The target is a SET domain-containing protein, or possibly one domain of it: MYRPLPDGLTIKESNVQGLGLFATKDFDADIVLGIVHIQNKNFPHGYIRTALGAFYNHSEDPNCVNVKGFWHQLPVCYLKTIRTIKAGEELTAKYTLYKDFKE

The starting design is a minibinder of 68 residues: MSELEKQELLFLILGGADPDELAKYKKPYVKFFKELGINVTEKDIQDIVDDMKKNGEEFRKYYYEKFQ

Predicted starting complex, target first:
């Protein structure tokens, strides 16, 4: 089945703004959910945005965090849980993506 | 990188892409995929753009909800 989001995640009408990213299963804290950006200077703002990165909303009290890292030596940004997430919860992070553009 | 990993990355990137950005940046996308060993042509990208526009830009949002 064609599905561009990681398992256990979906898109629904947000309680914050517009559409949002939601859990369809429970997640523990410190779980890497997937890649949200891939650094590449040939693209607008210096990155390729993934399906996961297109739909999460900003929150000042988030349950996820953006984490810089590598995937097969590609410089990427992951979305990672910072606390237990219950099925049905909206996933949010505090926006930090502009740090990658200062390079 | 395994063939499964390549396929997953391809879908993850294309699922987040705006069709207008795909059409505008075909060469950067082809170059990026080729450097990873993913053989995608400009024609392939245009075909995806055409399909996304035929099926609506809201397709990925609506489709994600249907798959639960």

The site has two main parts. On one side, target Ile38, Phe43, Pro44, Ile48, Trp71 and Leu74 offer a largely hydrophobic surface to the binder's first two helices. On the other, the target's N-terminal loop and nearby residues, including Ile11, Ala51 and Phe55, face binder helices 1 and 4.

All the structures and binding effects here come from computation, and none has been measured. Each variant is made from the best design so far, called the parent, and compared with it.

If the binder takes on K31L, its engagement with the target will likely be preserved. Lys31, in helix 2, only grazes target Asn42, and leucine does the same. So marginal a contact seems indifferent to whether the side chain is charged or hydrophobic. The parent stays.

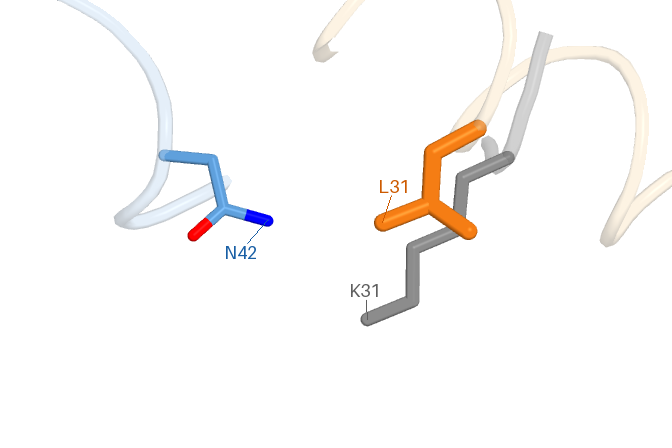
K31L beside target Asn42, with the old side chain in gray, the new one in orange and the target in blue. Dashes in these pictures mark polar contacts in a single prediction; a bond that most other predictions lack is treated as absent in the text.

The model suggests that G15T and F67Y together leave affinity where it was. In helix 1, Gly15 lightly touches target Tyr2, Pro4 and Ala51, and threonine keeps only the latter two contacts. In helix 4, Phe67 rests against target Met1 and Arg3, whereas tyrosine just brushes Tyr2 and Arg3. Binder Tyr64 meanwhile gains packing on target Ala51. Small gains and losses may cancel, and neither edit is kept.

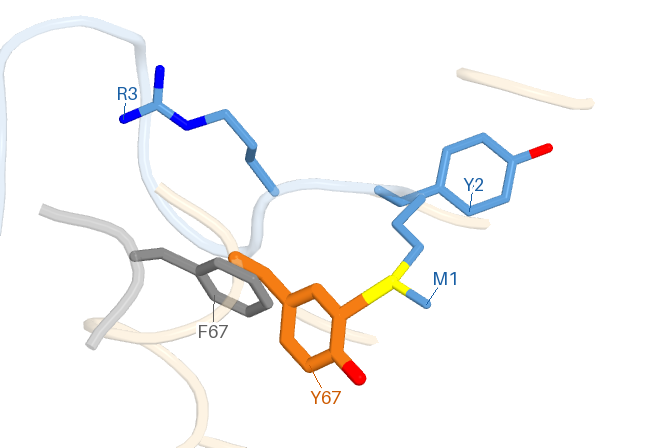
F67Y with target Met1, Tyr2 and Arg3.

The sequence containing F32Q is predicted to bind far more loosely. Phe32 extends from helix 2 into a cluster formed by target Ile38, Ile48 and Leu74, a natural home for a large nonpolar ring. With glutamine there, the binder cannot be placed on the target with any confidence, so its new contacts are unknown. A polar amide is presumably a poor substitute in such greasy surroundings, and Phe32 stays.

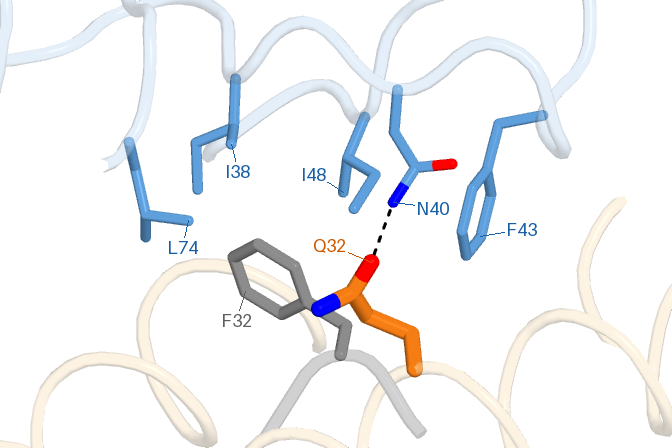
F32Q with target Ile38, Asn40, Phe43, Ile48 and Leu74.

Following E65Q, the modelled complex is about equally stable. Neither glutamate nor glutamine at this helix 4 position makes lasting contact with the target, which probably explains why removing the charge matters so little. The edit is set aside.

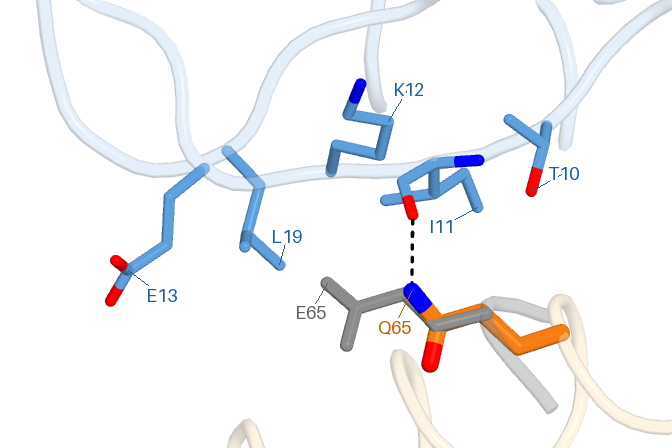
E65Q with target Thr10, Ile11, Lys12, Glu13 and Leu19.

R60A is computed to be binding-neutral. Arg60, also in helix 4, has no consistent partner in this parent, while alanine settles against target Leu19 and Phe55. A methyl group suits those hydrophobic neighbours but may bury too little surface to make a difference. The parent keeps its arginine.

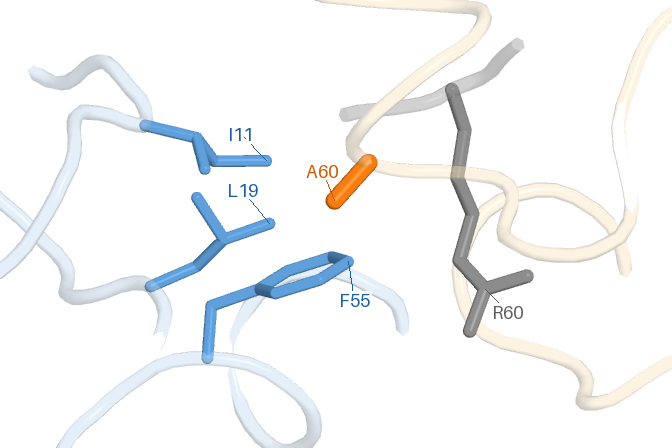
R60A with target Ile11, Leu19 and Phe55.

If the binder takes on E5L and G16T, both in helix 1, its engagement will likely be impaired. Glu5 lies against target Trp71 and hydrogen-bonds to His72; leucine touches both, but its side chain cannot form that bond. Gly16 skims target Thr50, Ala51 and Ala54, and threonine loses even those light contacts. The cost could come from the missing hydrogen bond, from a branched side chain where glycine allowed a close approach, or from both. The pair is dropped.

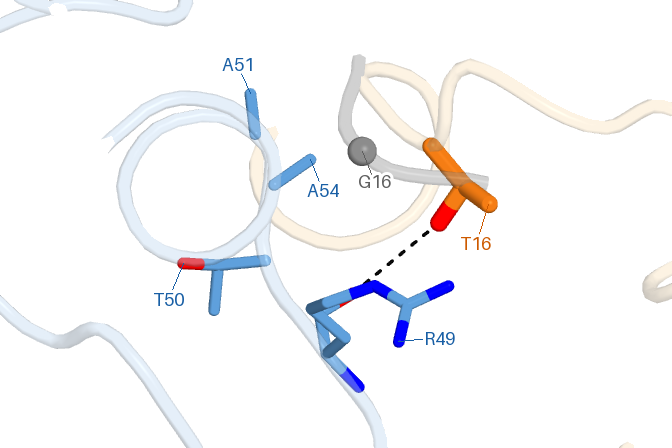
G16T with target Arg49, Thr50, Ala51 and Ala54.

The model suggests that F11H leaves affinity about unchanged. Binder Phe11, in helix 1, leans on target Tyr2, and histidine does likewise. A smaller, more polar ring apparently serves this contact equally well, and the parent is retained.

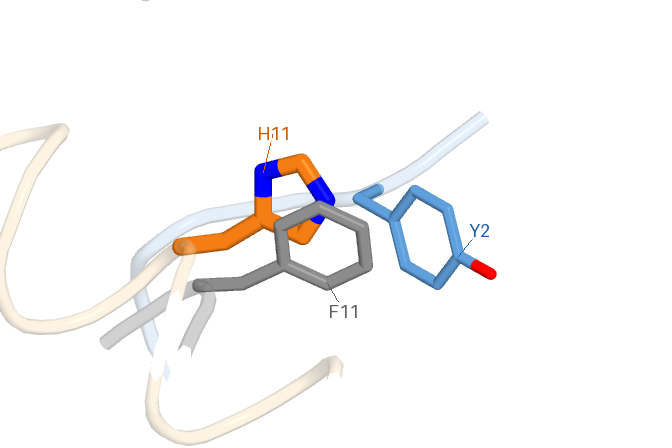
F11H beside target Tyr2.

The sequence containing F59P is predicted to bind more tightly. Contacts do not explain this, since neither residue at this helix 4 position steadily touches the target. Proline restricts the backbone and might alter how the helix is presented, but that is only a possibility. This variant becomes the parent.

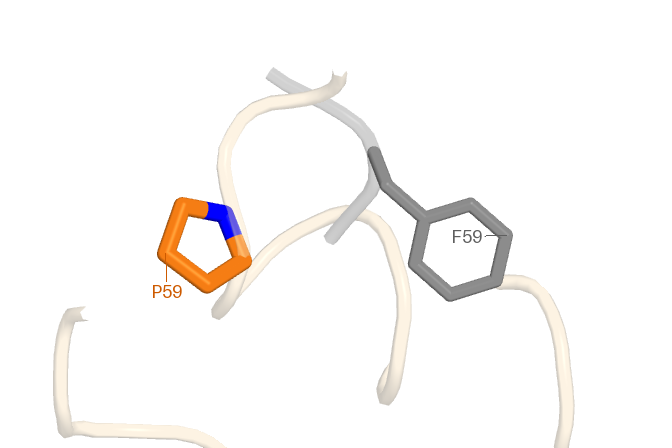
F59P, with the old binder laid onto the new pose and no target residue near enough to draw.

Following I13Y, the complex is expected to be less stable. Ile13, in helix 1, fits against target Ile38 and Ile48, while tyrosine holds only Ile38. Binder Met1 also loses its packing on target Trp71 and His72, and binder Glu5 loses its hydrogen bond to His72. New contacts from binder Tyr25 to target Phe43 and binder Leu36 to target Trp71 apparently do not compensate. The long ring may fit poorly enough to shift its neighbours, and the edit is discarded.

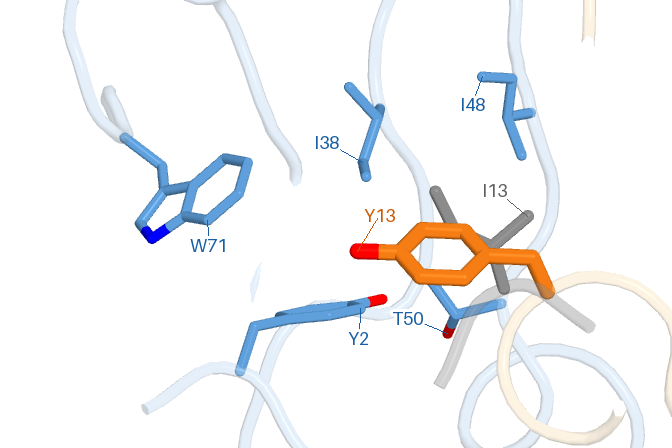
I13Y with target Tyr2, Ile38, Ile48, Thr50 and Trp71.

Y63R is neutral for predicted binding. In this parent, Tyr63 of helix 4 makes only glancing contact with target Pro4. Arginine finds no regular partner, and binder Met1 slips off target His72. Neither contact seems to contribute much here, and tyrosine stays.

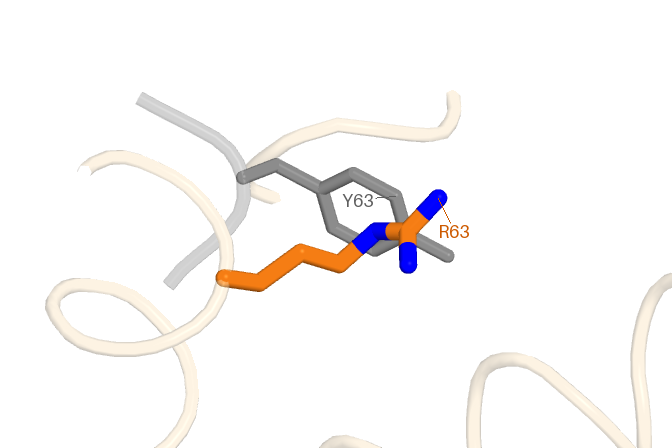
Y63R, with the old binder overlaid on the new pose and no target residue close enough to show.

If the binder takes on I13H, its hold on the target will likely weaken. Where isoleucine packs against target Ile38 and Ile48, histidine merely brushes Ile48, Arg49 and Thr50. Binder Met1 and Glu5 again lose their contacts with target His72. Taken with I13Y, this suggests that the spot prefers a compact aliphatic side chain to a ring bearing polar atoms. Ile13 remains.

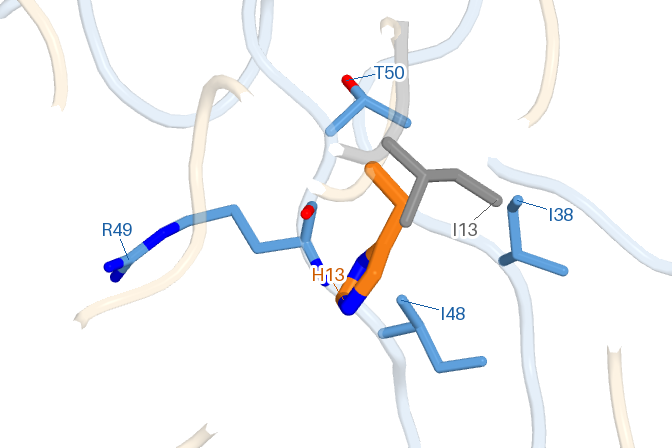
I13H with target Ile38, Ile48, Arg49 and Thr50.

The model suggests that F11M with E21K leaves affinity where it was. Methionine trades the ring's packing on target Tyr2 for light touches along Tyr2, Arg3 and Pro4. In helix 2, Glu21 hardly reaches target Pro44, while lysine forms a salt bridge with target Glu103. That bridge may offset the looser packing, or both changes may simply be minor. Neither edit carries forward.

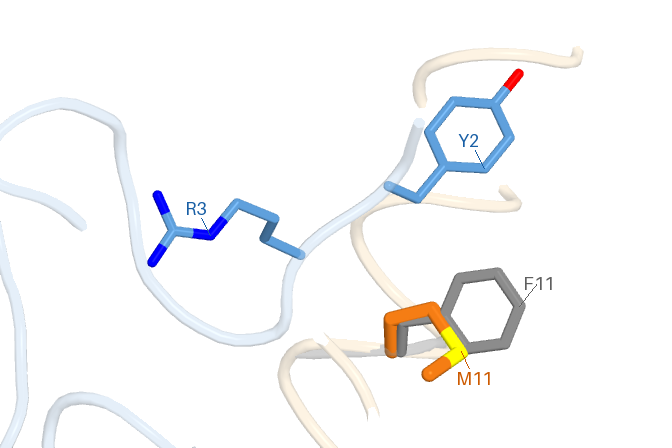
F11M with target Tyr2 and Arg3.

The sequence containing F32V is predicted to bind much more loosely. Valine keeps contact with target Ile48 and picks up Phe43, but gives up Ile38 and Leu74. Alongside F32Q, this implies that being hydrophobic is not enough: the side chain probably also needs the size to span the cluster. The parent keeps Phe32.

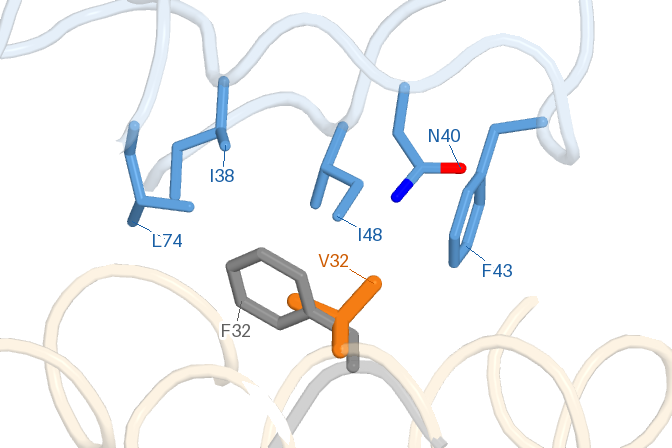
F32V with target Ile38, Asn40, Phe43, Ile48 and Leu74.

Following L36W and F67Q, the modelled complex is less stable. Leu36, in helix 2, sits on target Leu74, and tryptophan adds Gln73. Phe67, which in this parent only skims target Tyr2, Arg3 and Pro4, gives way to a glutamine that hydrogen-bonds to target Thr10. Binder Tyr64 gains target Leu19, and binder Glu5 takes over from Met1 in packing against target His72. The added contacts offer no clear reason for the decline, and neither edit can be blamed alone. Both are dropped.

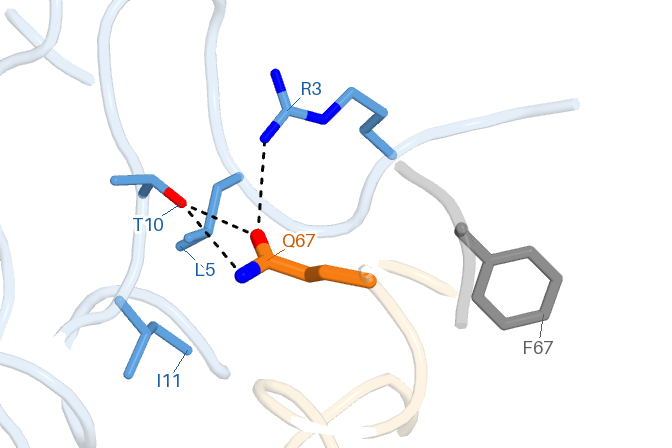
F67Q with target Arg3, Leu5, Thr10 and Ile11, the old binder laid onto the new pose.

L12M is expected to be binding-neutral. Leu12, in helix 1, rests on target Thr50 and makes a backbone-to-backbone hydrogen bond with Ala51. Methionine preserves both and also reaches target Ile35, while binder Glu5 gains packing on target His72. The conservative swap seems to leave the essentials intact, and the parent stands.

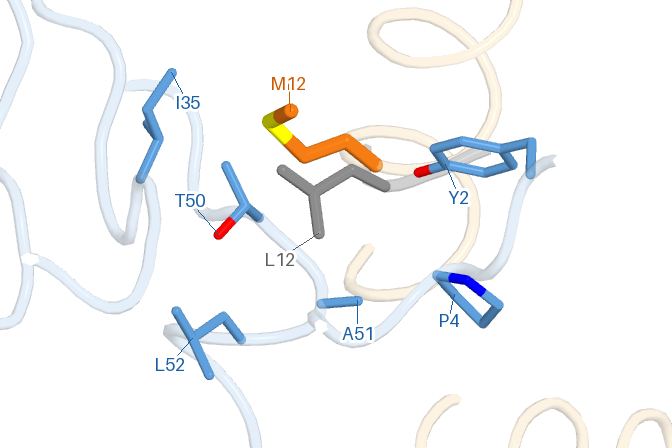
L12M with target Ile35, Thr50, Ala51 and neighbouring residues.

If the binder takes on L36N, its engagement will likely be preserved. Asparagine retains only a trace of leucine's contact with target Leu74. However, binder Leu9 now packs there, and binder Glu5 and Leu12 gain packing on target His72 and Ile35, respectively. Either these contacts compensate or position 36 contributes little. The edit is not kept.

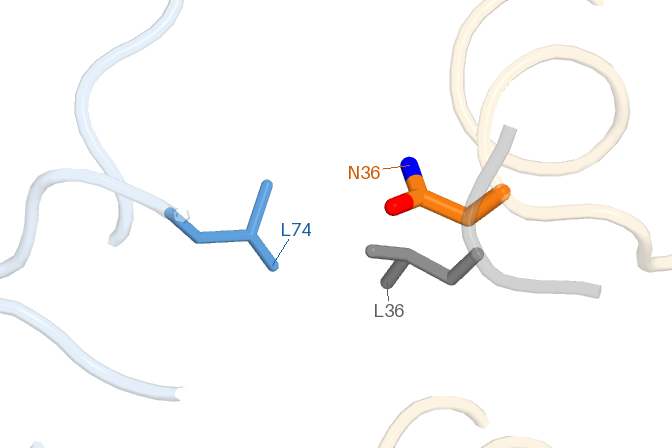
L36N beside target Leu74.

The model suggests that G15Y leaves affinity higher than before. In this parent, Gly15 only grazes target Ala51 and Phe55, whereas tyrosine lays its ring against Pro4. Binder Phe11 also gains target Pro4, binder Tyr25 meets target Phe43, and binder Arg60 hydrogen-bonds to target Asn57. Aromatic rings pair well with proline, and tyrosine may bridge a gap that the shorter threonine, tried alongside F67Y, could not. This variant, carrying F59P and G15Y, becomes the parent.

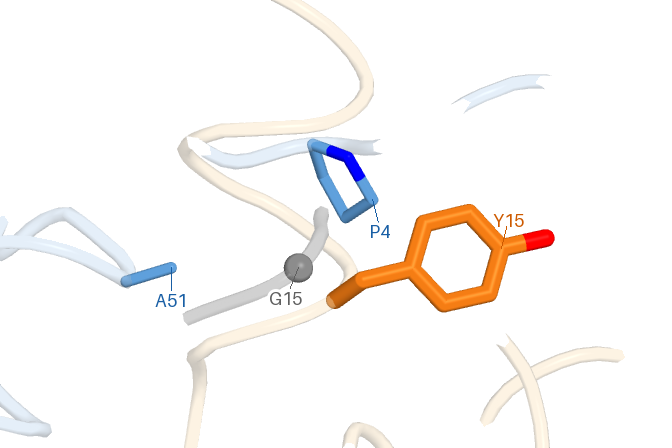
G15Y with target Pro4 and Ala51.

The sequence containing F11D and L12Q is predicted to bind far more tightly. Phe11 lies against target Tyr2 and Pro4; aspartate lies against Tyr2 and Arg3 and hydrogen-bonds to the Arg3 backbone. At position 12, glutamine moves the side-chain contact from target Thr50 to Pro4 while keeping the backbone bond to Ala51. Nearby, binder Leu4 and Gln7 now meet target Met1, and binder Glu8 forms a salt bridge with target Arg3, though binder Phe67 loses target Pro4.

A plausible reading is that this more polar face of helix 1 suits the target's N-terminal loop, with its available backbone groups and charged arginine. Neither edit is tried alone, so the credit belongs to the pair, and both are kept.

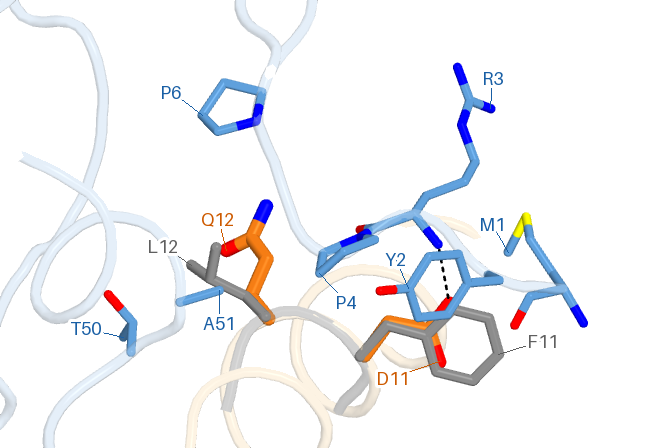
F11D and L12Q with target Met1, Tyr2, Arg3, Pro4, Pro6, Thr50 and Ala51.

The best design overall combines F11D, L12Q, G15Y and F59P. It has a confidently modelled interface and is predicted to bind far better than the start: MSELEKQELLDQILYGADPDELAKYKKPYVKFFKELGINVTEKDIQDIVDDMKKNGEEPRKYYYEKFQ

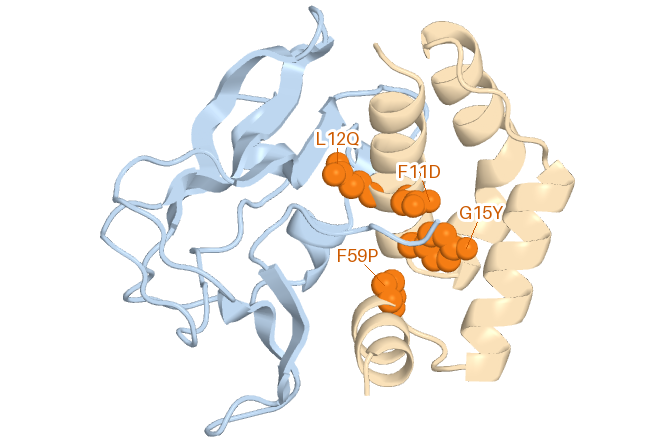
The whole final complex, with the target in pale blue, the binder in pale orange and side chains that differ from the start as orange spheres.

The predictions favor a binder that anchors itself on the hydrophobic patch around target Ile38, Ile48 and Leu74. That calls for a large nonpolar ring at binder position 32 and a compact aliphatic side chain at 13. Around this anchor, binder Tyr25, Pro28 and Tyr29 cover target Phe43 and Pro44, while binder Met1 and Leu9 rest on target Trp71.

Along the target's N-terminal loop, the predictions favor mixed chemistry: binder Asp11 and Gln12 together, with Glu8 opposite target Arg3 and the backbone bond to target Ala51 intact. They also favor tyrosine at binder position 15, which lies against target Tyr2 in the final complex.

In helix 4 they favor proline at 59, which ends up against target Phe55. Binder Arg60, Tyr63 and Tyr64 spread over a surface that includes target Ile11, Leu19 and Phe55, with hydrogen bonds from Arg60 and Tyr64. The neutral edits at 60 and 63 come from parents in which those residues hardly meet the target, so that tolerance may not carry over.

Binder positions 31 and 65 appear forgiving, and 36 accepts asparagine. The pairs E5L with G16T and L36W with F67Q are disfavored, though only as pairs. The clearest things to avoid, by these predictions, are a polar ring at position 13 and a small or polar side chain at position 32.